Changing a minibinder against a nuclear transport factor 2 family protein

The target is a nuclear transport factor 2 family protein from Mycobacteriales.

Target sequence: MSKFLEMFRNATLDGDAKSMREALDPDVVLMSPLSGRLVFHGRSDLSILLPAAYAALSGLRWTREIGAGNERVLLAEATIGRWHLTEALVVELSDDGRIRKLVPHIRPWLALNALAVRLLPTMARHPGLFARAGSSPD

Starting binder sequence: PTLIQLMIARGREILERFDGMDKKERRENVLAFAKAYIEVHKGGDQDFIDEVEYAVLNGSDEDVREVARIFLKLAEFKDKMAQ

All structures and effects on binding here are computed from a model's prediction of the interface, not measured.

Q: The starting binder is the current lead. What does Ile38Phe, in its second helix, do?

A: It is expected to hurt binding greatly. Ile38 rests against the target's Trp109, and with phenylalanine there the binder cannot be placed reliably. The larger, rigid ring may not fit beside the tryptophan.

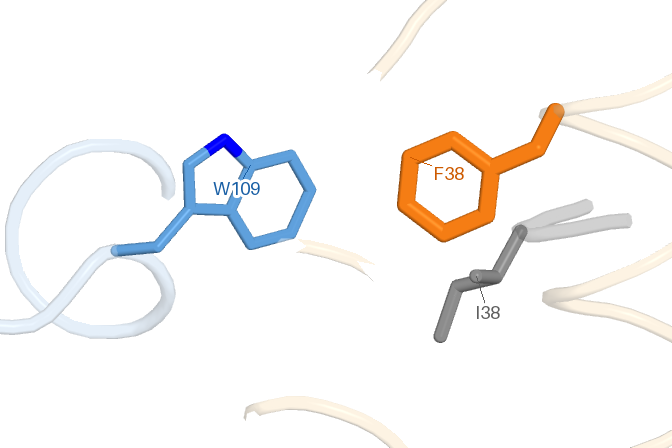
Ile38Phe beside target Trp109, with the old side chain gray, the new one orange and the target's residues blue. These views use one predicted model apiece and draw its polar contacts as dashes; some don't hold up in repeat predictions, and the text doesn't count them.

Q: How does Glu51Val, in the binder's third helix, fare?

A: It scores far below the current lead. Glu51 lies against target Pro108, Trp109 and Leu110 and hydrogen bonds to the Leu110 backbone. Valine is shorter and its side chain cannot accept that bond, which may be why no dependable binding arrangement emerges.

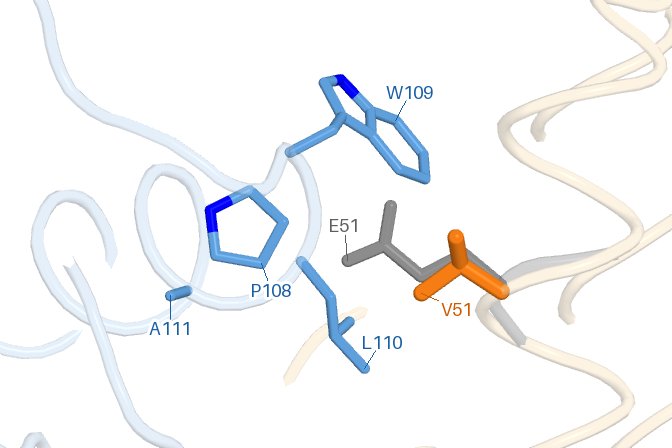
Glu51Val, laid onto the earlier design's pose, near target Pro108, Trp109 and Leu110.

Q: What happens with Asp63Gly + Ile70Met, both in the fourth helix?

A: The pair is disfavored by the calculation. Asp63 forms a salt bridge with target Arg82, which glycine only grazes. Methionine keeps isoleucine's contacts with target Trp83, Leu110, Asn113 and Ala114. The lost bridge, glycine's weak helix preference or methionine's flexibility could each contribute.

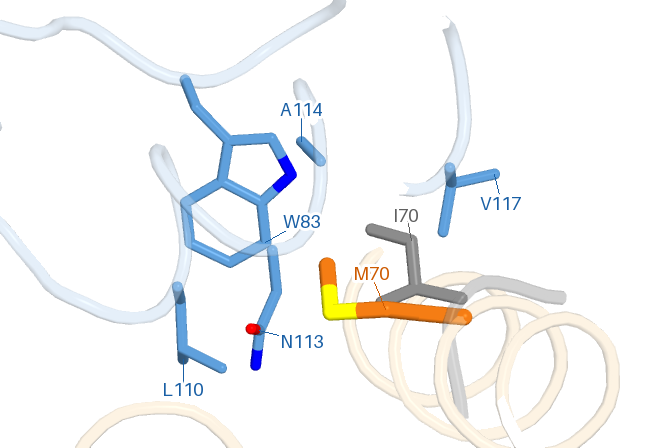
Ile70Met among target Trp83, Leu110, Asn113, Ala114 and Val117.

Q: Glu66Lys reverses a charge on the fourth helix. What follows?

A: Binding is predicted to diminish sharply. Glu66 touches target Trp83 and forms a salt bridge with target Arg118. The lysine design has no trustworthy placement, so repulsion from nearby target arginines is only a plausible explanation.

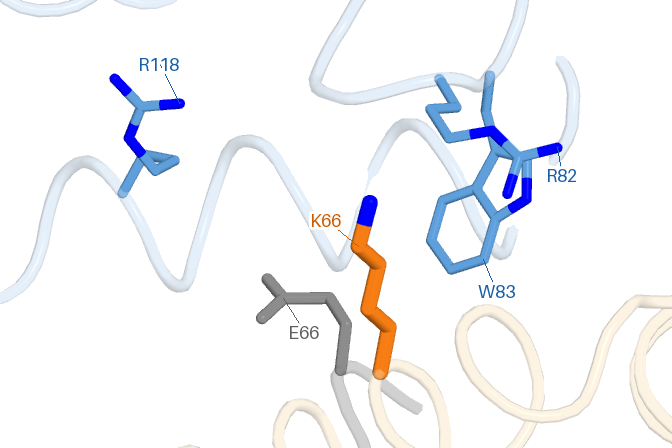
Glu66Lys with target Arg82, Trp83 and Arg118.

Q: What is the effect of Ile4Glu, in the first helix?

A: It is predicted to boost binding greatly, and this design becomes the current lead. Neither side chain has a steady contact with the target. Elsewhere, binder Ile70 gains a contact with target Val117, but the contacts do not explain so large a gain.

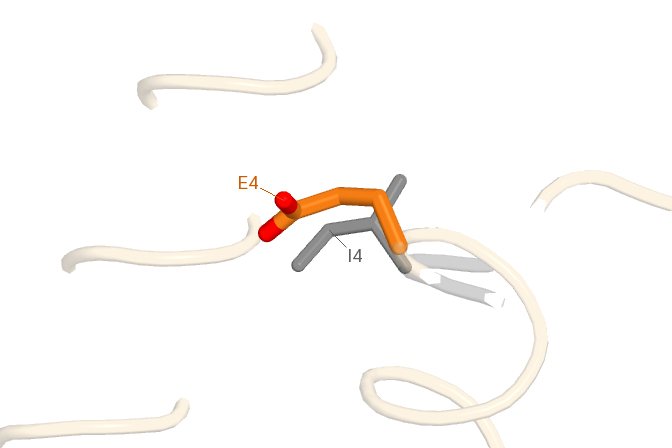
Ile4Glu, with no target residue close enough to draw.

Q: How does Lys42Glu, in the loop after the second helix, compare?

A: It falls far below the current lead. Lys42 lies against target Trp109, whereas glutamate hardly reaches it, and binder Ile38 and Phe71 lose that ring too. Lysine's long chain and positive charge both suit an aromatic face, so it may help hold this cluster together.

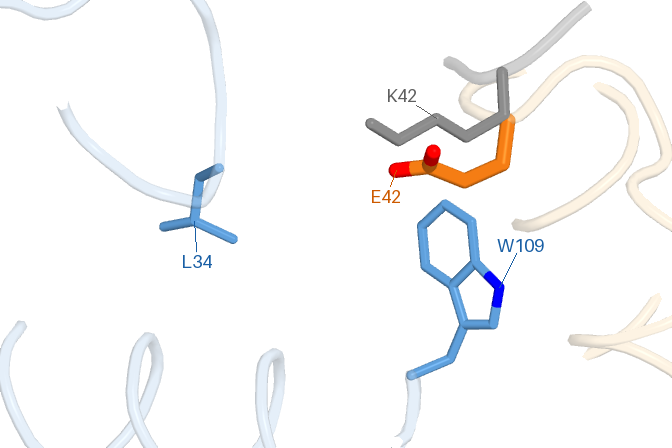
Lys42Glu with target Leu34 and Trp109.

Q: What does Asp63Gln do in the fourth helix?

A: The prediction is essentially unchanged, and the change is not kept. Glutamine trades the salt bridge to target Arg82 for a hydrogen bond to its backbone, and contacts both that residue and target Trp83. Binder Glu62 gains contact with the arginine while binder Ser60 loses its hydrogen bond to it. These shifts appear to cancel.

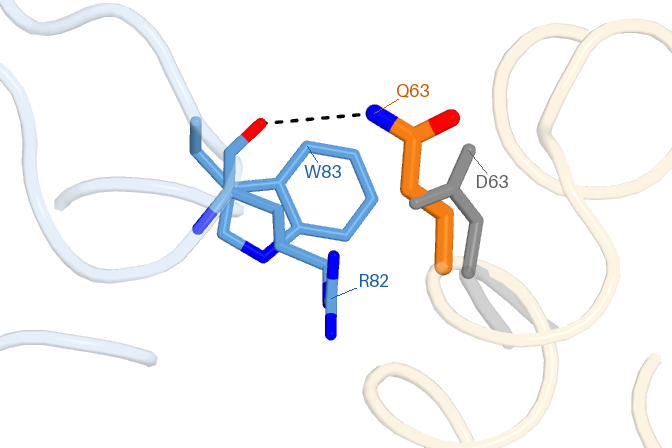
Asp63Gln beside target Arg82 and Trp83.

Q: Ile70Asp puts an acid on the fourth helix. How does it score?

A: The calculation strongly disfavors it. Ile70 nestles among target Trp83, Asn113, Ala114 and Val117, and the aspartate design cannot be positioned with confidence. Burying a charge in this largely nonpolar patch is probably costly.

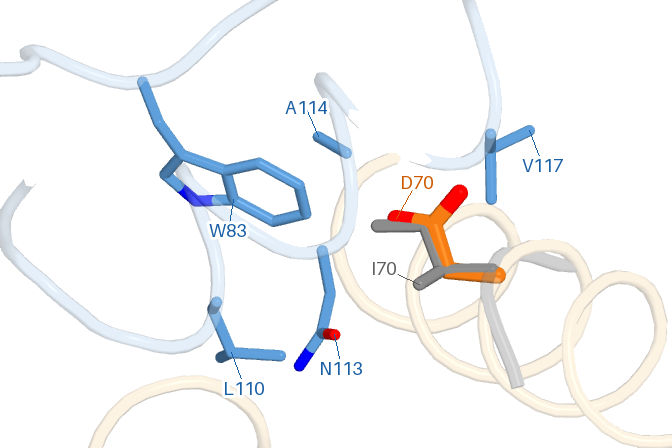
Ile70Asp, laid onto the earlier design's pose, among target Trp83, Asn113, Ala114 and Val117.

Q: What comes of Asp22Ser + Phe48Lys, in a loop and the third helix respectively?

A: The pair is expected to help, and both changes join Ile4Glu in the current lead. Position 22 has no steady target contact before or after. Lys48 meets target Trp109 as phenylalanine does, perhaps adding an attraction between its charge and the ring. This design alone cannot assign the credit.

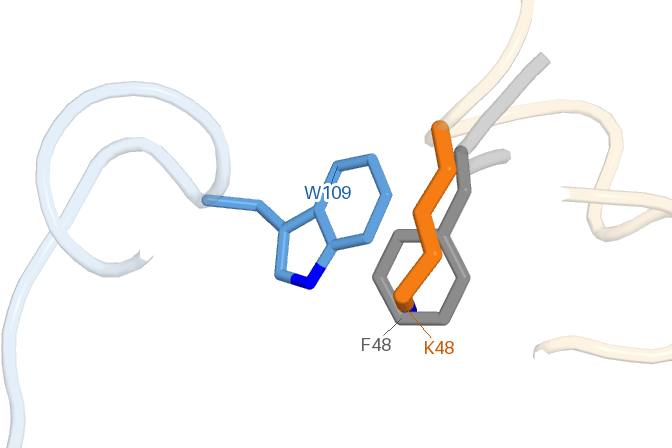
Phe48Lys beside target Trp109.

Q: Glu66Asp shortens an acid on the fourth helix. What is the result?

A: It scores above the current lead and takes its place. Where glutamate simply touches target Trp83, aspartate hydrogen bonds to it and contacts target Arg82. Binder Ala55 and Asp63 also gain contact with the tryptophan, suggesting that the shorter acid lets this region sit closer.

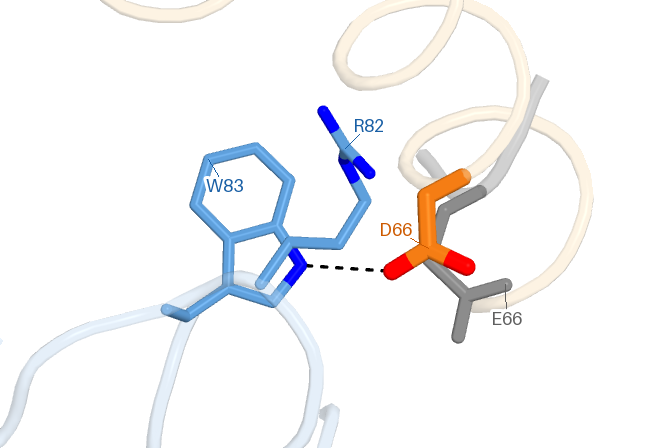
Glu66Asp with target Arg82 and Trp83.

Q: How does the third helix respond to Glu51Tyr?

A: Predicted binding diminishes. Tyrosine still touches target Pro108 and Leu110, but loses the contact with target Trp109 and glutamate's hydrogen bonds to the Trp109 and Leu110 backbone. An aromatic ring seems a poor substitute for a carboxylate facing backbone amides.

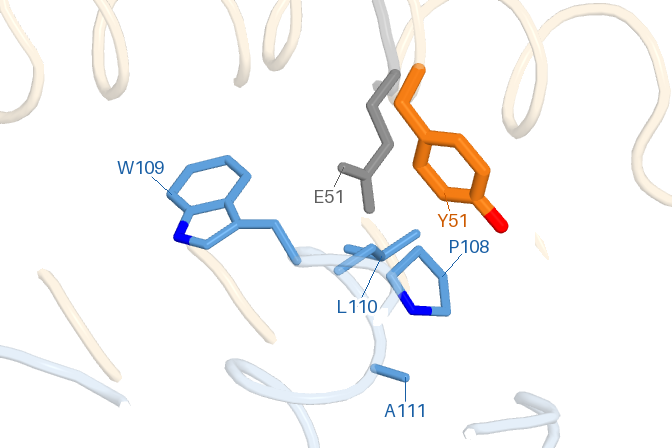
Glu51Tyr near target Pro108, Trp109 and Leu110.

Q: What about Glu51Asp + Asp66Gln, on the third and fourth helices?

A: Together they are expected to hurt a great deal. Asp51 only brushes target Trp109 and loses the backbone hydrogen bonds, probably for lack of reach. Gln66 touches target Trp83 without hydrogen bonding to it. Binder Ala55 and Asp63 leave Trp83, with Asp63 settling against target Arg82. Both sites are disturbed, so neither change can be singled out.

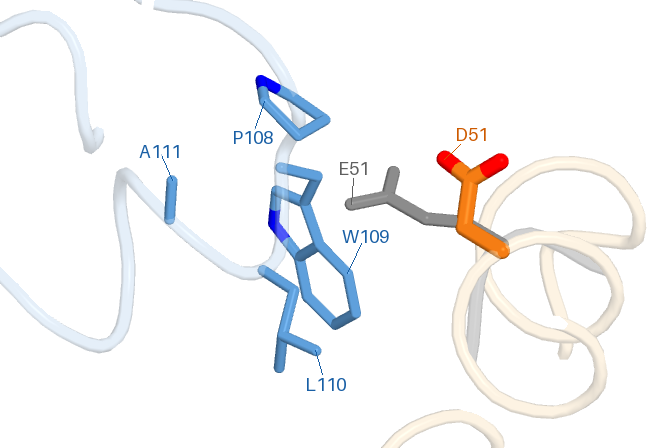
Glu51Asp near target Pro108, Trp109 and Leu110.

Q: Phe71Tyr adds a hydroxyl on the fourth helix. How does it compare?

A: It scores below the current lead. The ring keeps its contacts with target Trp109 and Leu110 and adds a hydrogen bond to target Asn113, while binder Ala55 loses target Trp83. The new bond may not repay the cost of taking the hydroxyl out of water and making room for it.

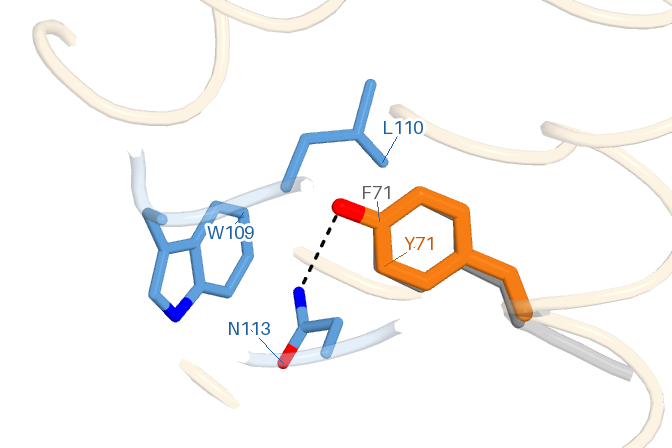
Phe71Tyr with target Trp109, Leu110 and Asn113.

Q: What does Lys48Phe + Glu62Asp do, on the third and fourth helices?

A: This design is heavily disfavored by the calculation. In the current lead, Lys48 contacts target Trp109 and Glu62 skims target Arg82; after the changes, the binder's placement is uncertain. Earlier leads accommodate Phe48, so its return is not an obvious explanation for so large a drop.

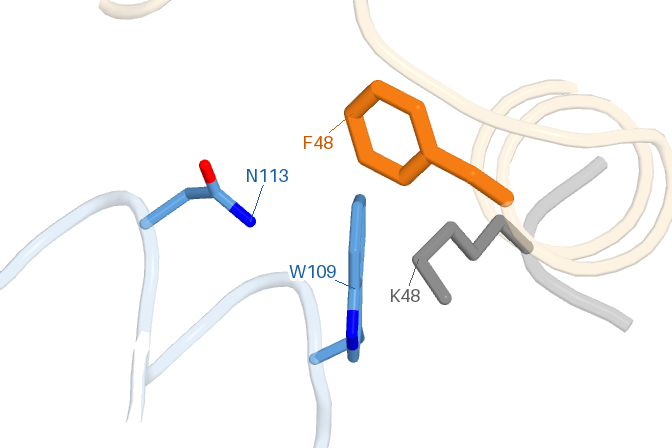
Lys48Phe with target Trp109 and Asn113.

Q: Ile70Arg puts a long basic side chain on the fourth helix. What is predicted?

A: A steep loss of binding is predicted. Isoleucine's fit against target Trp83, Asn113, Ala114 and Val117 gives way to a complex with no reliable arrangement. Taken with Ile70Asp, this suggests that the patch tolerates neither charge.

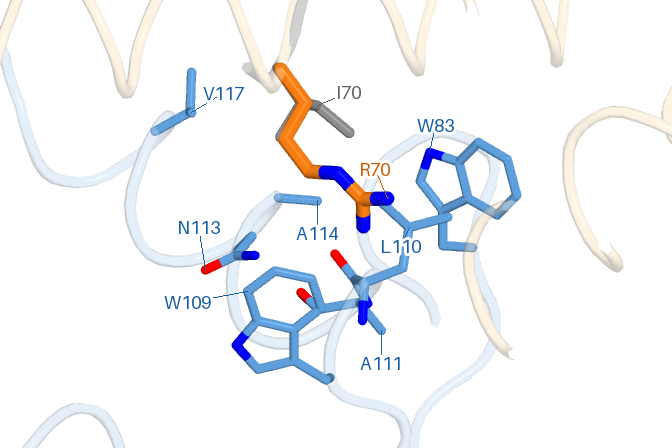
Ile70Arg, laid onto the earlier design's pose, among target Trp83, Asn113, Ala114 and Val117.

Q: How does Ala55Ile, in the third helix, fare?

A: It is expected to hurt. Alanine touches target Trp83, and isoleucine reaches target Leu110 as well. Binder Asp66 also gains packing with Trp83, and binder Ile70 with Leu110. The added contacts do not explain the decline, though crowding is possible.

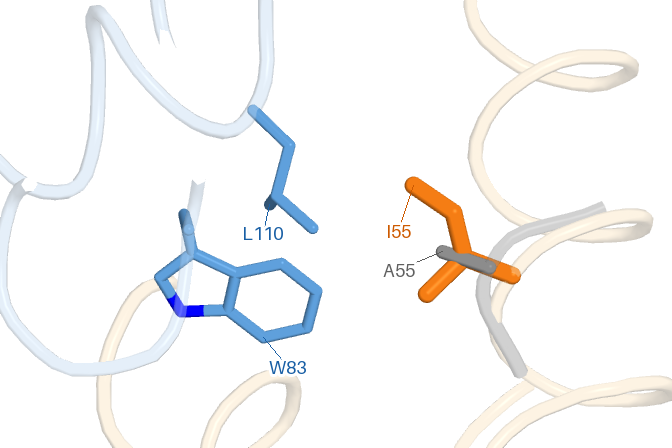
Ala55Ile with target Trp83 and Leu110.

Q: Ile70Leu swaps one isomer for another on the fourth helix. What happens?

A: It scores far below the current lead. Leucine keeps target Trp83, Asn113 and Val117 but loses Ala114. Binder Ala55 and Asp63 come away from Trp83, and binder Asp66 loses its hydrogen bond to it. A new salt bridge from Asp66 to target Arg82 and a contact between binder Val52 and target Leu110 do not compensate. Isoleucine's branching appears to matter for how its neighbors seat.

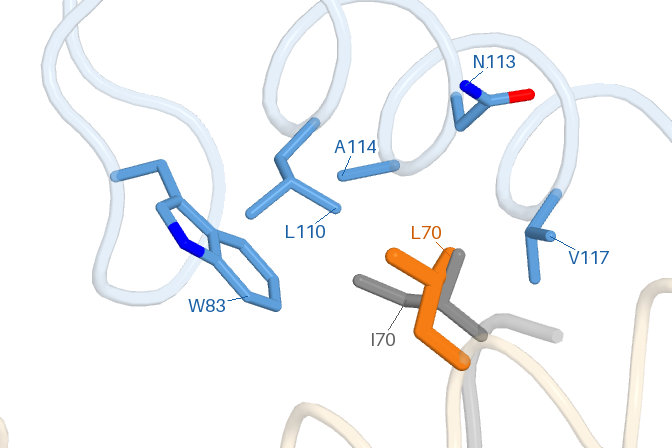
Ile70Leu among target Trp83, Leu110, Asn113, Ala114 and Val117.

Q: Ser22Asp restores the starting residue in a binder loop. What is its effect?

A: It scores about level with the current lead, which keeps Ser22. Neither residue has a lasting target contact. This suggests that Phe48Lys supplies the gain seen with Asp22Ser + Phe48Lys, although the present comparison is made with Asp66 in place.

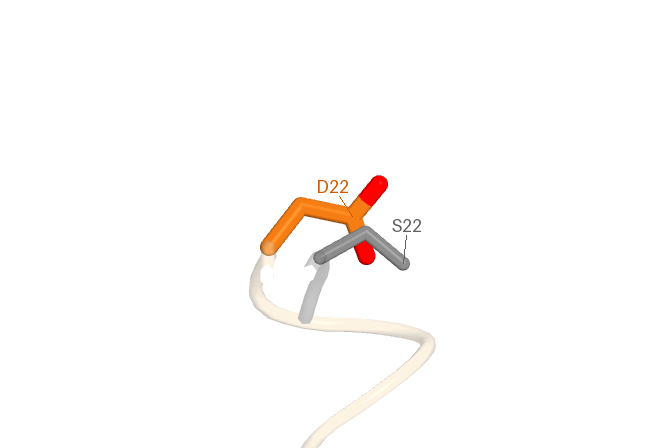
Ser22Asp, with no target residue close enough to draw.

The best design overall carries Ile4Glu + Asp22Ser + Phe48Lys + Glu66Asp. It scores far above the starting binder, and its interface is predicted with confidence.

Final binder sequence: PTLEQLMIARGREILERFDGMSKKERRENVLAFAKAYIEVHKGGDQDKIDEVEYAVLNGSDEDVRDVARIFLKLAEFKDKMAQ

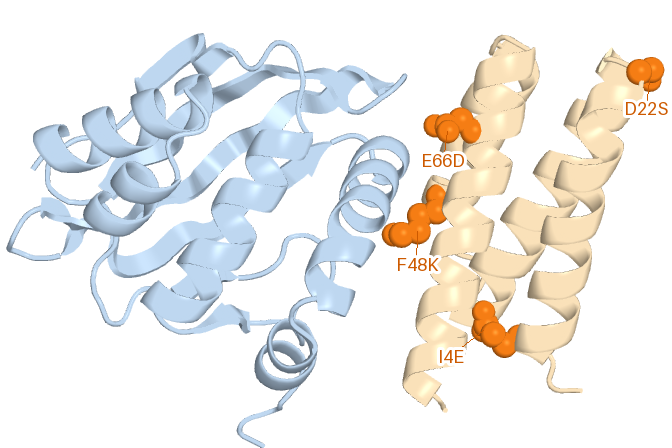
The whole final complex, with the target pale blue, the binder pale orange and side chains that differ from the start as orange spheres.

The predictions favor a binder built around the target's Trp109 and Trp83. Around Trp109, they favor isoleucine at binder position 38, lysines at 42 and probably 48, and phenylalanine at 71. Binder position 51 does best as glutamate, which has the reach to hydrogen bond to the target backbone at Trp109 and Leu110. Near target Trp83 and Arg82, they favor a small alanine at binder position 55 and a short acid at 66, while 63 accepts aspartate or glutamine.

Binder position 70 does best as isoleucine, fitted against target Trp83, Asn113, Ala114 and Val117. Binder Lys73, Leu74, Phe77 and Met81 extend the interface toward target Val117, Leu120 and Phe130, though their preferences are untested. Away from the interface, binder Glu4 is strongly favored for reasons the contacts do not reveal.

The predictions argue against extra bulk at binder positions 38 and 55, charge reversal at 42 or 66, replacing Glu51, a hydroxyl at 71, and a charge or even leucine at 70. On this target, preserving the fit around the tryptophans appears to count for more than adding contacts.